# Designing a minibinder against a Gemella NAD(P)H-dependent oxidoreductase

An exposed β-strand poses a double chemical problem. Its backbone amides and carbonyls need hydrogen-bond partners to replace water, while the surrounding side chains, a mixture of greasy and charged groups, need a surface that fits them. This was the task on an NAD(P)H-dependent oxidoreductase from Gemella, whose sequence here may be a single domain.

Target sequence: MRQKELLEQWKSAEVVFIYMPLHNFNVVSKFKDYIDNIMIVNETFKCEVESLIGLDDSNKQITFIITSGGEFDKHIQYTNLDFAVQYVRGVFSILGIDKVKVIRVEGLDLAFNNKEKIVEKGISDLKEWIDEFSSRNK

Starting binder: MNGSIELIIASPGGPLLKAHFSLESPESLEEALARVRARRDDPHAAQILRFVVRLLEEYQRRRREQ

In silico complex, binder last:
Amino acid sequence: MRQKELLEQWKSAEVVFIYMPLHNFNVVSKFKDYIDNIMIVNETFKCEVESLIGLDDSNKQITFIITSGGEFDKHIQYTNLDFAVQYVRGVFSILGIDKVKVIRVEGLDLAFNNKEKIVEKGISDLKEWIDEFSSRNK
Amino acid sequence: MNGSIELIIASPGGPLLKAHFSLESPESLEEALARVRARRDDPHAAQILRFVVRLLEEYQRRRREQ
């Protein structure tokens, strides 16, 4: 019953907002469990002879908000350590969803940063995105 | 943004908070806000509350303008 409800709510949503902290360079484990409950063969994607075909509404909009204590991009982040965002973009692409907006809120635990200012900037970015998205749907 | 909205909040070591609501249903939006506010003891609560409350308030404001 719970998985059927999760899948029905996922399918019906025009807009999905996802908020989590970066945890061990990736998504939080409970989010992976959620993904396992919505990535279902013949419900949200299907296998064709040489391809995977997404079954979700291509107009579904995902906004992925990810927070971190450190400034992930300022250190040795030039390697392929952006696993959380890559995972989210990749799995939703399999479902047929290309509209993924990522909002990064970084540096929250660095002593020289103003945490409140960083949070307010993230909220401002989210509001600007919501305004832009709403205008494009007119 | 007239249809159903899915909100997913994940925290390390805690359960997934999920809220499903519609801008066309004031009751569903108020229920979503109540569920978010109930997570005050979450280790990431301050950050979660700032973003999620602001998000839901923005959607509530847009509903009033319709």

All structures and outcomes came from comparing computed models, and none was measured.

The 66-residue binder began with its first strand paired along target residues Glu14 to Tyr19. Its second strand lay near target Gln9 and Tyr34, and its second helix ran from target Tyr19 toward Ile130. Each variant was made from, and compared with, the current lead, meaning the best design up to that point. Mutations always refer to the binder.

## Variant 1: A10M

Ala10, in the first strand, made a backbone hydrogen bond with target Tyr19 and touched Met20 and Val28. With methionine there, predicted binding was weaker. Met10 kept the hydrogen bond and Val28, and traded Met20 for Lys30 and Phe31. Meanwhile binder Ile8 lost target Phe31, and binder Leu16 lost Lys30 and Tyr34. In this setting, the longer side chain may have displaced as much packing as it supplied.

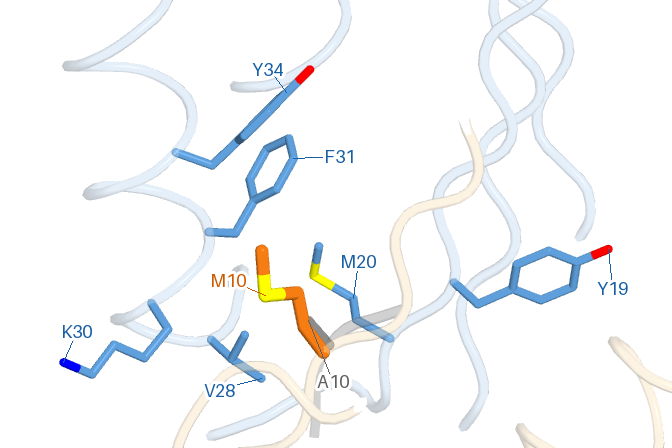
A10M beside target Tyr19, Met20, Val28, Lys30 and Phe31, with the old side chain gray, the new one orange and target residues blue. Each close-up shows one of several predicted models, with close polar atoms joined by dashes; some don't hold up in repeat predictions, and the text doesn't count them.

## Variant 2: E6L

Glu6, also in the first strand, paired with the backbone of target Val15 and Phe17 and rested against Val16. The modelled interface improved, and E6L entered the current lead. Leu6 kept those contacts and added target Gln9 and Trp10. The binder shifted, its Ser4 gaining hydrogen bonds to target Ser12 and Val15 while its Lys18 lost one to Gln9. Leucine probably suited this largely nonpolar patch better than a carboxylate, which is costly to strip of water.

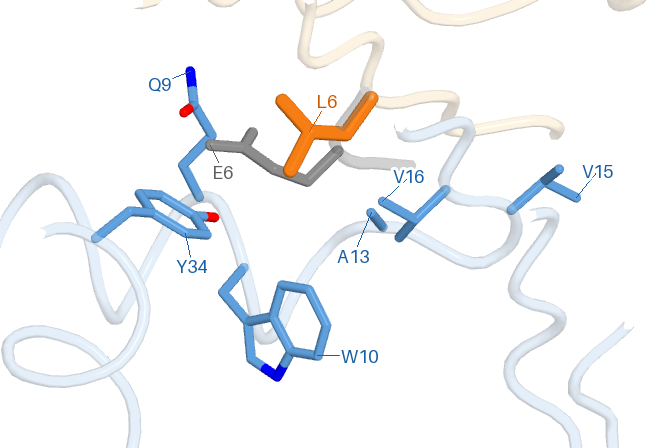
E6L near target Gln9, Trp10, Val15 and Val16.

## Variant 3: L23A

In the current lead, loop residue Leu23 lay against target Trp129 and Phe133. Computed binding went down with alanine. Ala23 had no lasting target contact, and in the shifted pose binder Phe51 and Leu55 lost packing on the target's strands. A methyl group was presumably too short to reach the aromatic pair.

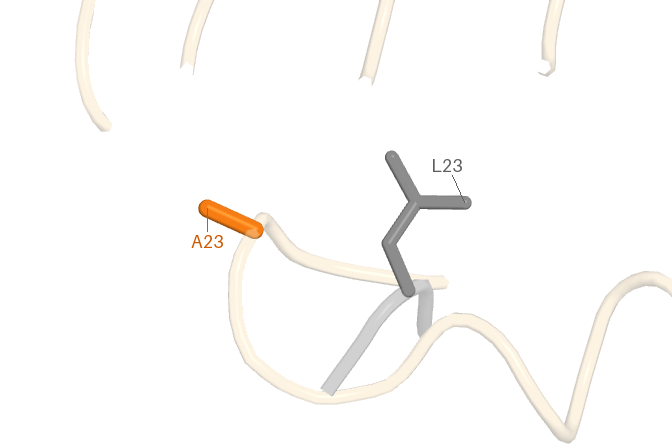
L23A, with no target residue near enough to draw.

## Variant 4: V52I and Y59S

Both positions lay in the second helix, where Val52 touched target Phe17 and Tyr59 touched Gln61. The pair gave a predicted loss. Ile52 met target Ile65 instead, and Ser59 met Ile130. Removing a large ring may have cost useful surface, but the two effects could not be separated.

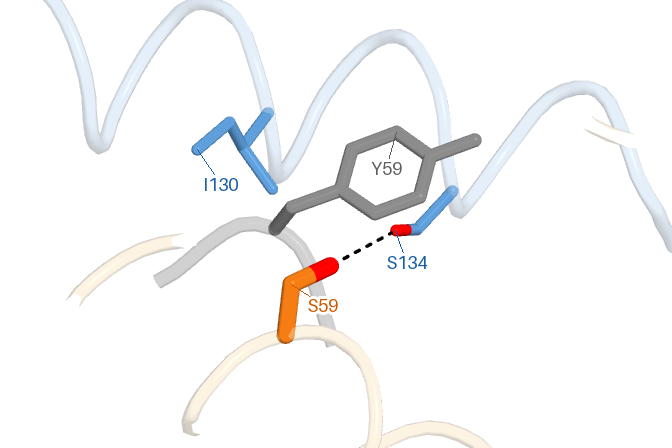
Y59S near target Ile130 and Ser134.

## Variant 5: A46M

Ala46, early in the second helix, contacted target Ile118. Methionine was predicted to diminish binding. Met46 found no steady partner, and the binder moved, although its Arg62 gained a salt bridge to target Asp131. The larger side chain possibly did not fit where alanine had sat.

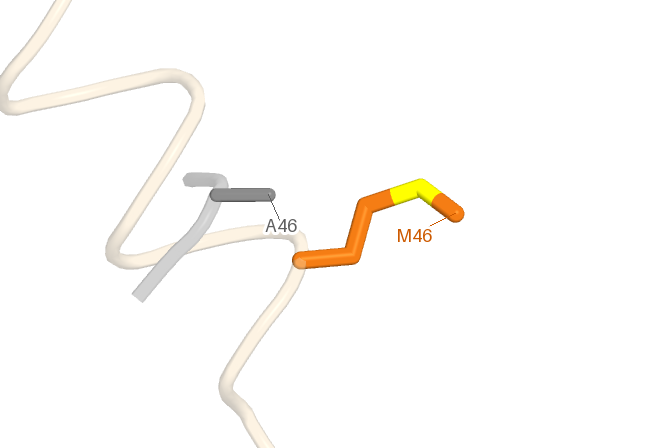
A46M, with no target residue within drawing range.

## Variant 6: E57Q

Glu57, in the second helix, had no persistent contact with the target. Replacing the acid with its amide made predicted binding weaker. Gln57 was equally detached, but the pose changed, separating binder Phe51 from target Ile65 and binder Leu55 from Phe17. The local contacts did not explain this shift.

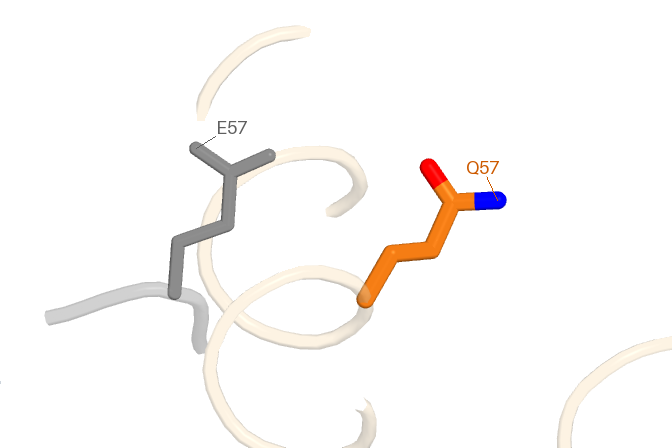
E57Q, with no target residue close enough to show.

## Variant 7: P43I

Pro43, in the loop before the second helix, only grazed target Lys115. The modelled interface deteriorated with isoleucine. Ile43 made no lasting contact, and as the binder shifted, its Leu6 lost target Gln9 and its Ala10 lost Val28. Proline's rigid ring may have helped position the helix.

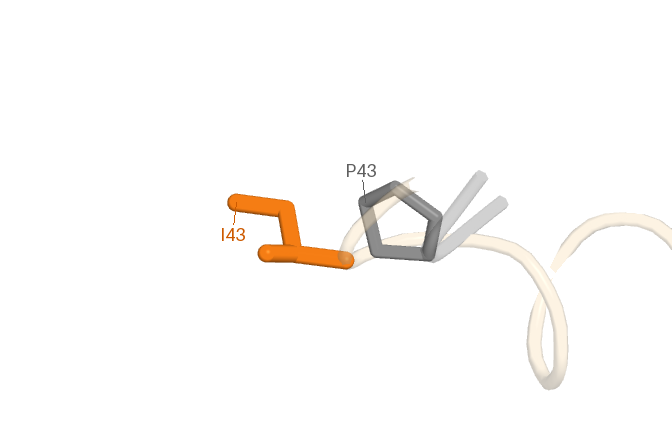
P43I, with no nearby target residue to draw.

## Variant 8: L6K

Binder Leu6 sat against target Gln9, Trp10 and Val16. Lysine brought a predicted loss. Lys6 retained the strand pairing and Val16, hydrogen-bonded to Gln9 and reached Tyr34, but gave up Trp10 as the pose moved. With both glutamate and lysine trailing leucine, the patch appeared to prefer an uncharged, hydrophobic side chain.

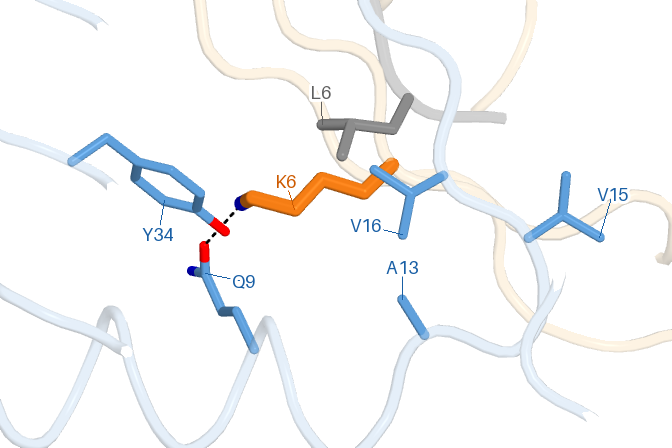
L6K near target Gln9, Val15, Val16 and Tyr34.

## Variant 9: L16D

Leu16, in the loop between the binder's strands, covered target Lys30, Phe31 and Tyr34. Computed binding fell with aspartate. Asp16 merely brushed Lys30, and the binder shifted. A nearby opposite charge was apparently a poor substitute for nonpolar contact with the aromatic rings.

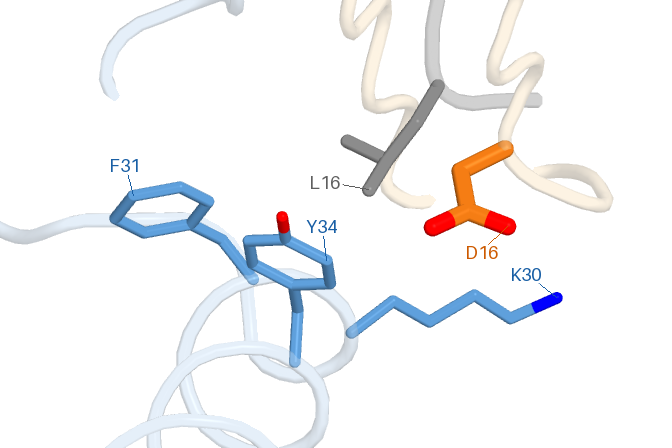
L16D beside target Lys30, Phe31 and Tyr34.

## Variant 10: Q60Y

Gln60, late in the second helix, leaned on target Trp129. Tyrosine was predicted to diminish binding. Tyr60 formed no steady contact, and the altered pose took binder Phe51 away from target Ile65. Aromatic rings can pack well together, but the geometry here seemingly did not allow it.

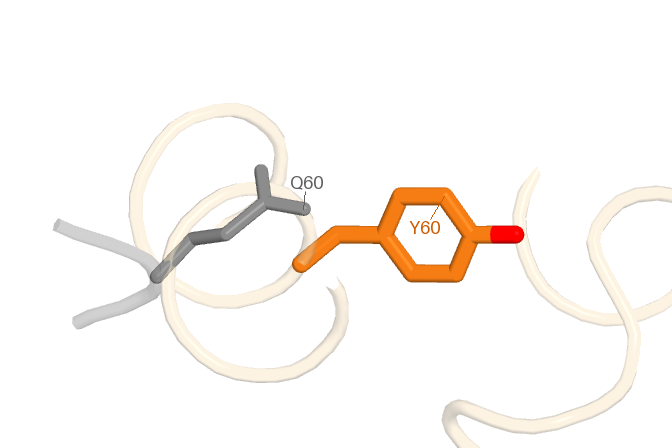
Q60Y, with no target residue close enough to appear.

## Variant 11: L23D and V52Q

Leu23 contacted target Trp129 and Phe133, while Val52 contacted Phe17. Together, the mutations made predicted binding much weaker. Asp23 had no stable partner, Gln52 only skimmed target Tyr19, and the shifted binder lost the contact between its Phe51 and target Ile65. Putting polar groups at two hydrophobic contacts was the likely cause, though their shares were unknown.

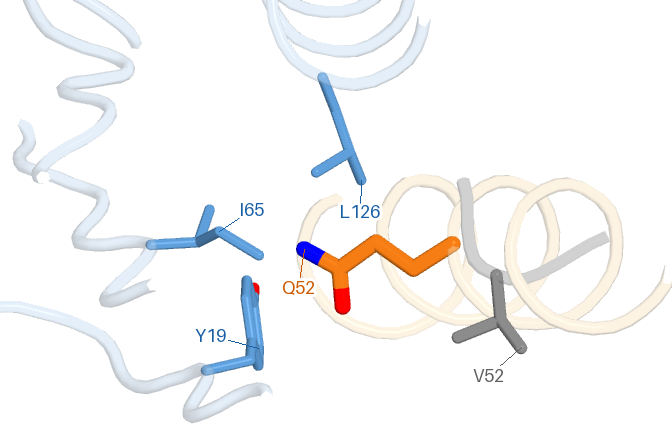
V52Q near target Tyr19, Ile65 and Leu126.

## Variant 12: L23Y and F51I

Leu23 again started against target Trp129 and Phe133, and Phe51, in the second helix, reached Ile65 and Val105. The modelled interface deteriorated. In the new pose, Tyr23 scarcely reached target Val15, Ile51 touched only Ile123, and binder Leu55 left Phe17. Either mutation could have been responsible, since neither kept its predecessor's partners.

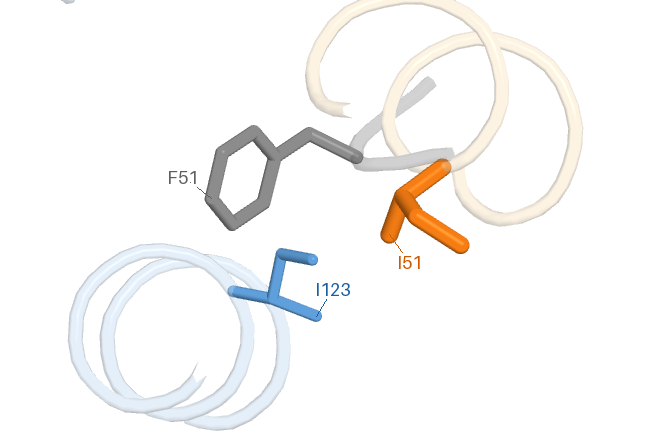
F51I beside target Ile123.

## Variant 13: L7V

Leu7, in the first strand, rested on target Phe17. With valine, computed binding went down. Val7 still touched Phe17, so the contacts offered no clear explanation. Valine generally suits β-strands, but its shorter side chain may have covered the ring less well.

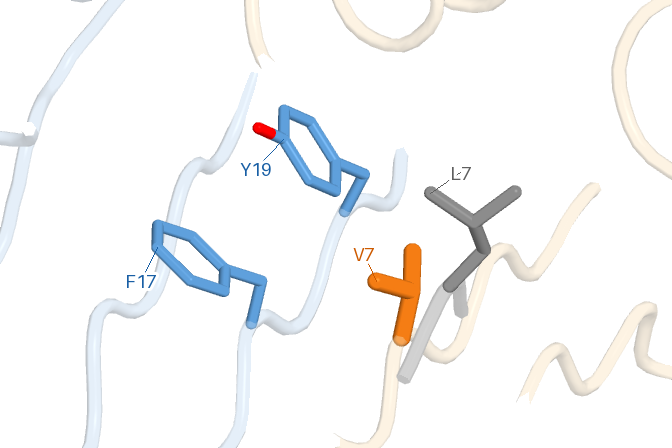
L7V near target Phe17 and Tyr19.

## Variant 14: K18V

Lys18, in the second strand, lay against target Leu6 and Tyr34. Valine was predicted to boost binding, and K18V joined E6L in the current lead. Val18 kept only Tyr34. Elsewhere, binder Gln47 gained a hydrogen bond to target Tyr19 and binder Arg50 reached Ile123, while binder Pro12 and Phe51 each lost some packing. Lysine had already lost its hydrogen bond to target Gln9, so a compact, strand-favoring residue may have served better.

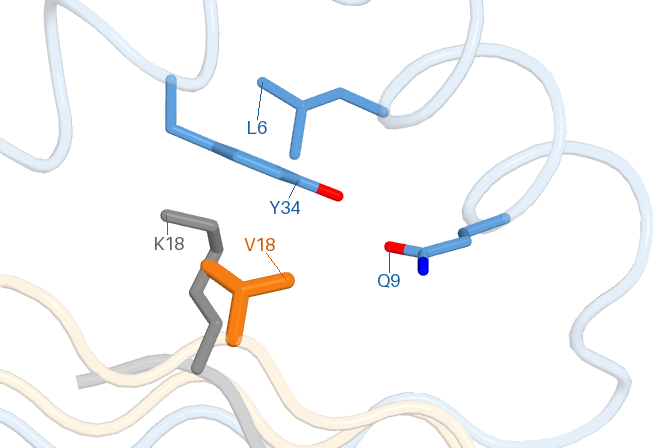
K18V near target Leu6, Gln9 and Tyr34.

## Variant 15: A10M and G14V

Ala10 still paired with target Tyr19 and touched Met20 and Val28, while loop residue Gly14 just brushed Lys30. Predicted binding was stronger, and both mutations were carried forward. Met10 added target Phe31 and this time retained Met20, whereas Val14 had no steady target contact. Binder Ile8 and Leu16 lost the same contacts as in variant 1, but Ile8 gained target Val16, and binder Ile9 and His44 gained Tyr19.

A10M alone had given a predicted loss in the starting design. Val14 may have reshaped the loop, or E6L and K18V may have changed how methionine fitted, so neither new mutation could be credited alone.

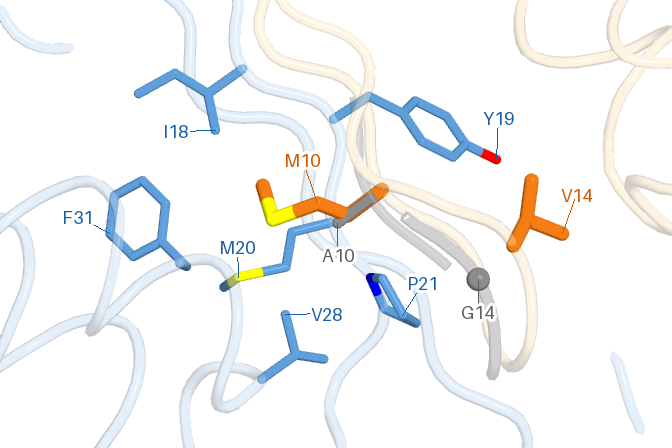
A10M and G14V, with target Tyr19, Met20, Val28 and Phe31.

## Variant 16: I5V

Ile5, near the start of the first strand, contacted target Val15. Trimming it to valine caused a large predicted loss. Val5 touched Phe17 instead. Binder Ser4 lost its hydrogen bond to target Ser12, and binder Val18 and His44 lost Tyr34 and Tyr19, respectively. Isoleucine's exact shape may have helped seat the whole strand.

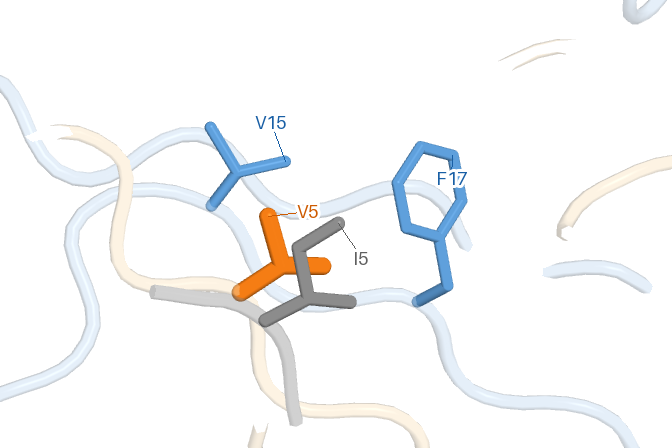
I5V beside target Val15 and Phe17.

## Variant 17: L7Y and I48L

Leu7 lay on target Phe17, and Ile48, in the second helix, lay on Tyr19. Computed binding dropped sharply. Tyr7 touched both rings and Leu48 kept Tyr19, but binder Met1 and Asn2 lost their hold on target Glu14. A bulky tyrosine may have disturbed the strand's alignment, although I48L could equally have contributed.

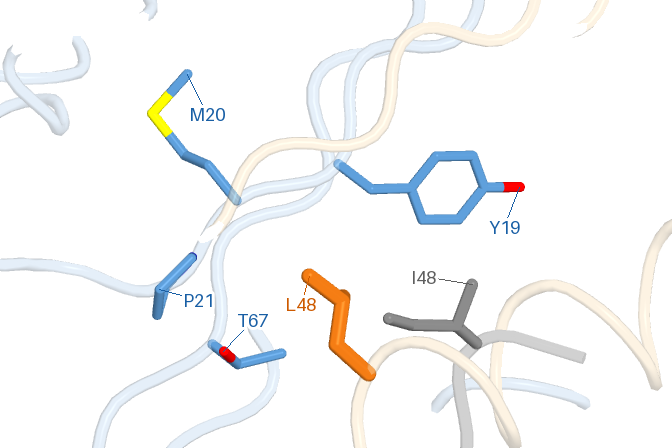
I48L near target Tyr19, Met20, Pro21 and Thr67.

## Variant 18: I5L and F51L

Ile5 touched target Val15, and Phe51 by now nestled among Phe17, Tyr19, Ile65, Val105, Gly122 and Ile123. The modelled interface deteriorated greatly. Leu5 kept Val15 and added Phe17, but Leu51 retained only Ile123. The binder shifted, breaking its Gln47 hydrogen bond to target Tyr19 and its Arg50 salt bridge to Glu116. An underfilled pocket at binder position 51 was a plausible cause, though neither mutation was tested alone.

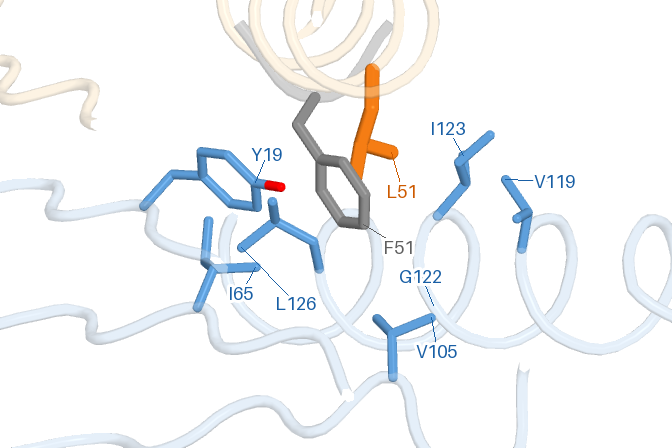
F51L near target Tyr19, Ile65, Val105, Gly122 and Ile123.

## Variant 19: R62Y

Arg62, toward the end of the second helix, lay along target Ile130 and Ser134. With tyrosine, predicted binding was far weaker. Tyr62 kept only Ser134, binder Tyr59 lost its hydrogen bond to target Gln61, and the distant binder Ser4 and Ile5 also lost contacts. Arginine's flexible chain probably fitted this edge better than a rigid ring.

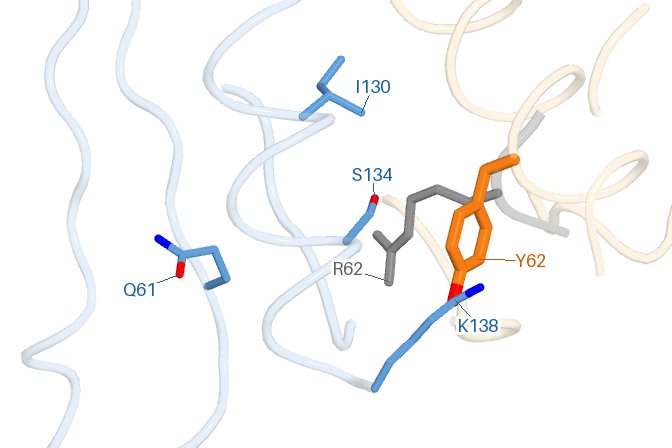
R62Y near target Gln61, Ile130 and Ser134.

## The resulting design and what the target favors

The best design was variant 15, carrying E6L, A10M, G14V and K18V. Its modelled interface was confidently predicted and far better than that of the starting binder.

Final binder: MNGSILLIIMSPGVPLLVAHFSLESPESLEEALARVRARRDDPHAAQILRFVVRLLEEYQRRRREQ

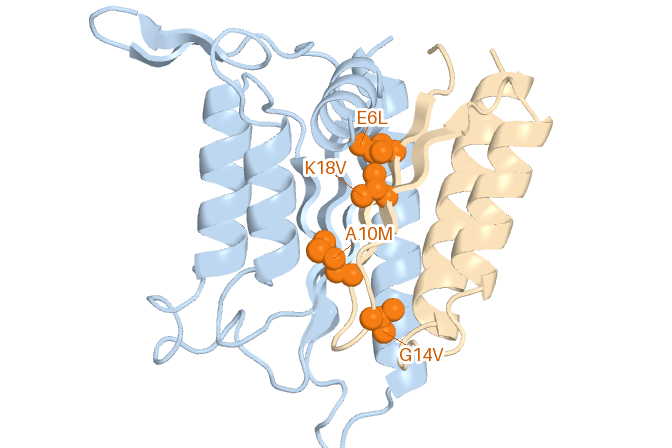
The final complex, with the target pale blue, the binder pale orange and side chains that differ from the start shown as orange spheres.

The predictions favored a binder strand paired with target Glu14 to Tyr19 and lined with well-fitted hydrophobic side chains. That meant Ile5 against target Val15, Leu6 against Trp10 and Val16, and Leu7 against Phe17. Met10, facing target Met20, Val28 and Phe31, was favored only alongside the other retained mutations. On the second strand, valine was preferred to lysine at position 18, beside target Tyr34.

On the binder's helix, the models favored keeping aromatic Phe51 in the pocket around target Phe17, Tyr19, Ile65 and Val105, though that evidence came from paired mutations. Nonpolar Ile48, Val52 and Leu55 surrounded it, Gln47 and Arg50 supplied polar links to target Tyr19 and Glu116, and arginine was preferred to tyrosine at position 62.

The predictions argued against charges at hydrophobic contacts such as binder positions 6 and 16, against shortening Ile5, Leu7 or Leu23, and against adding bulk at positions 46 and 60. Even Pro43 and Glu57, which made little or no target contact, were better left alone in these models.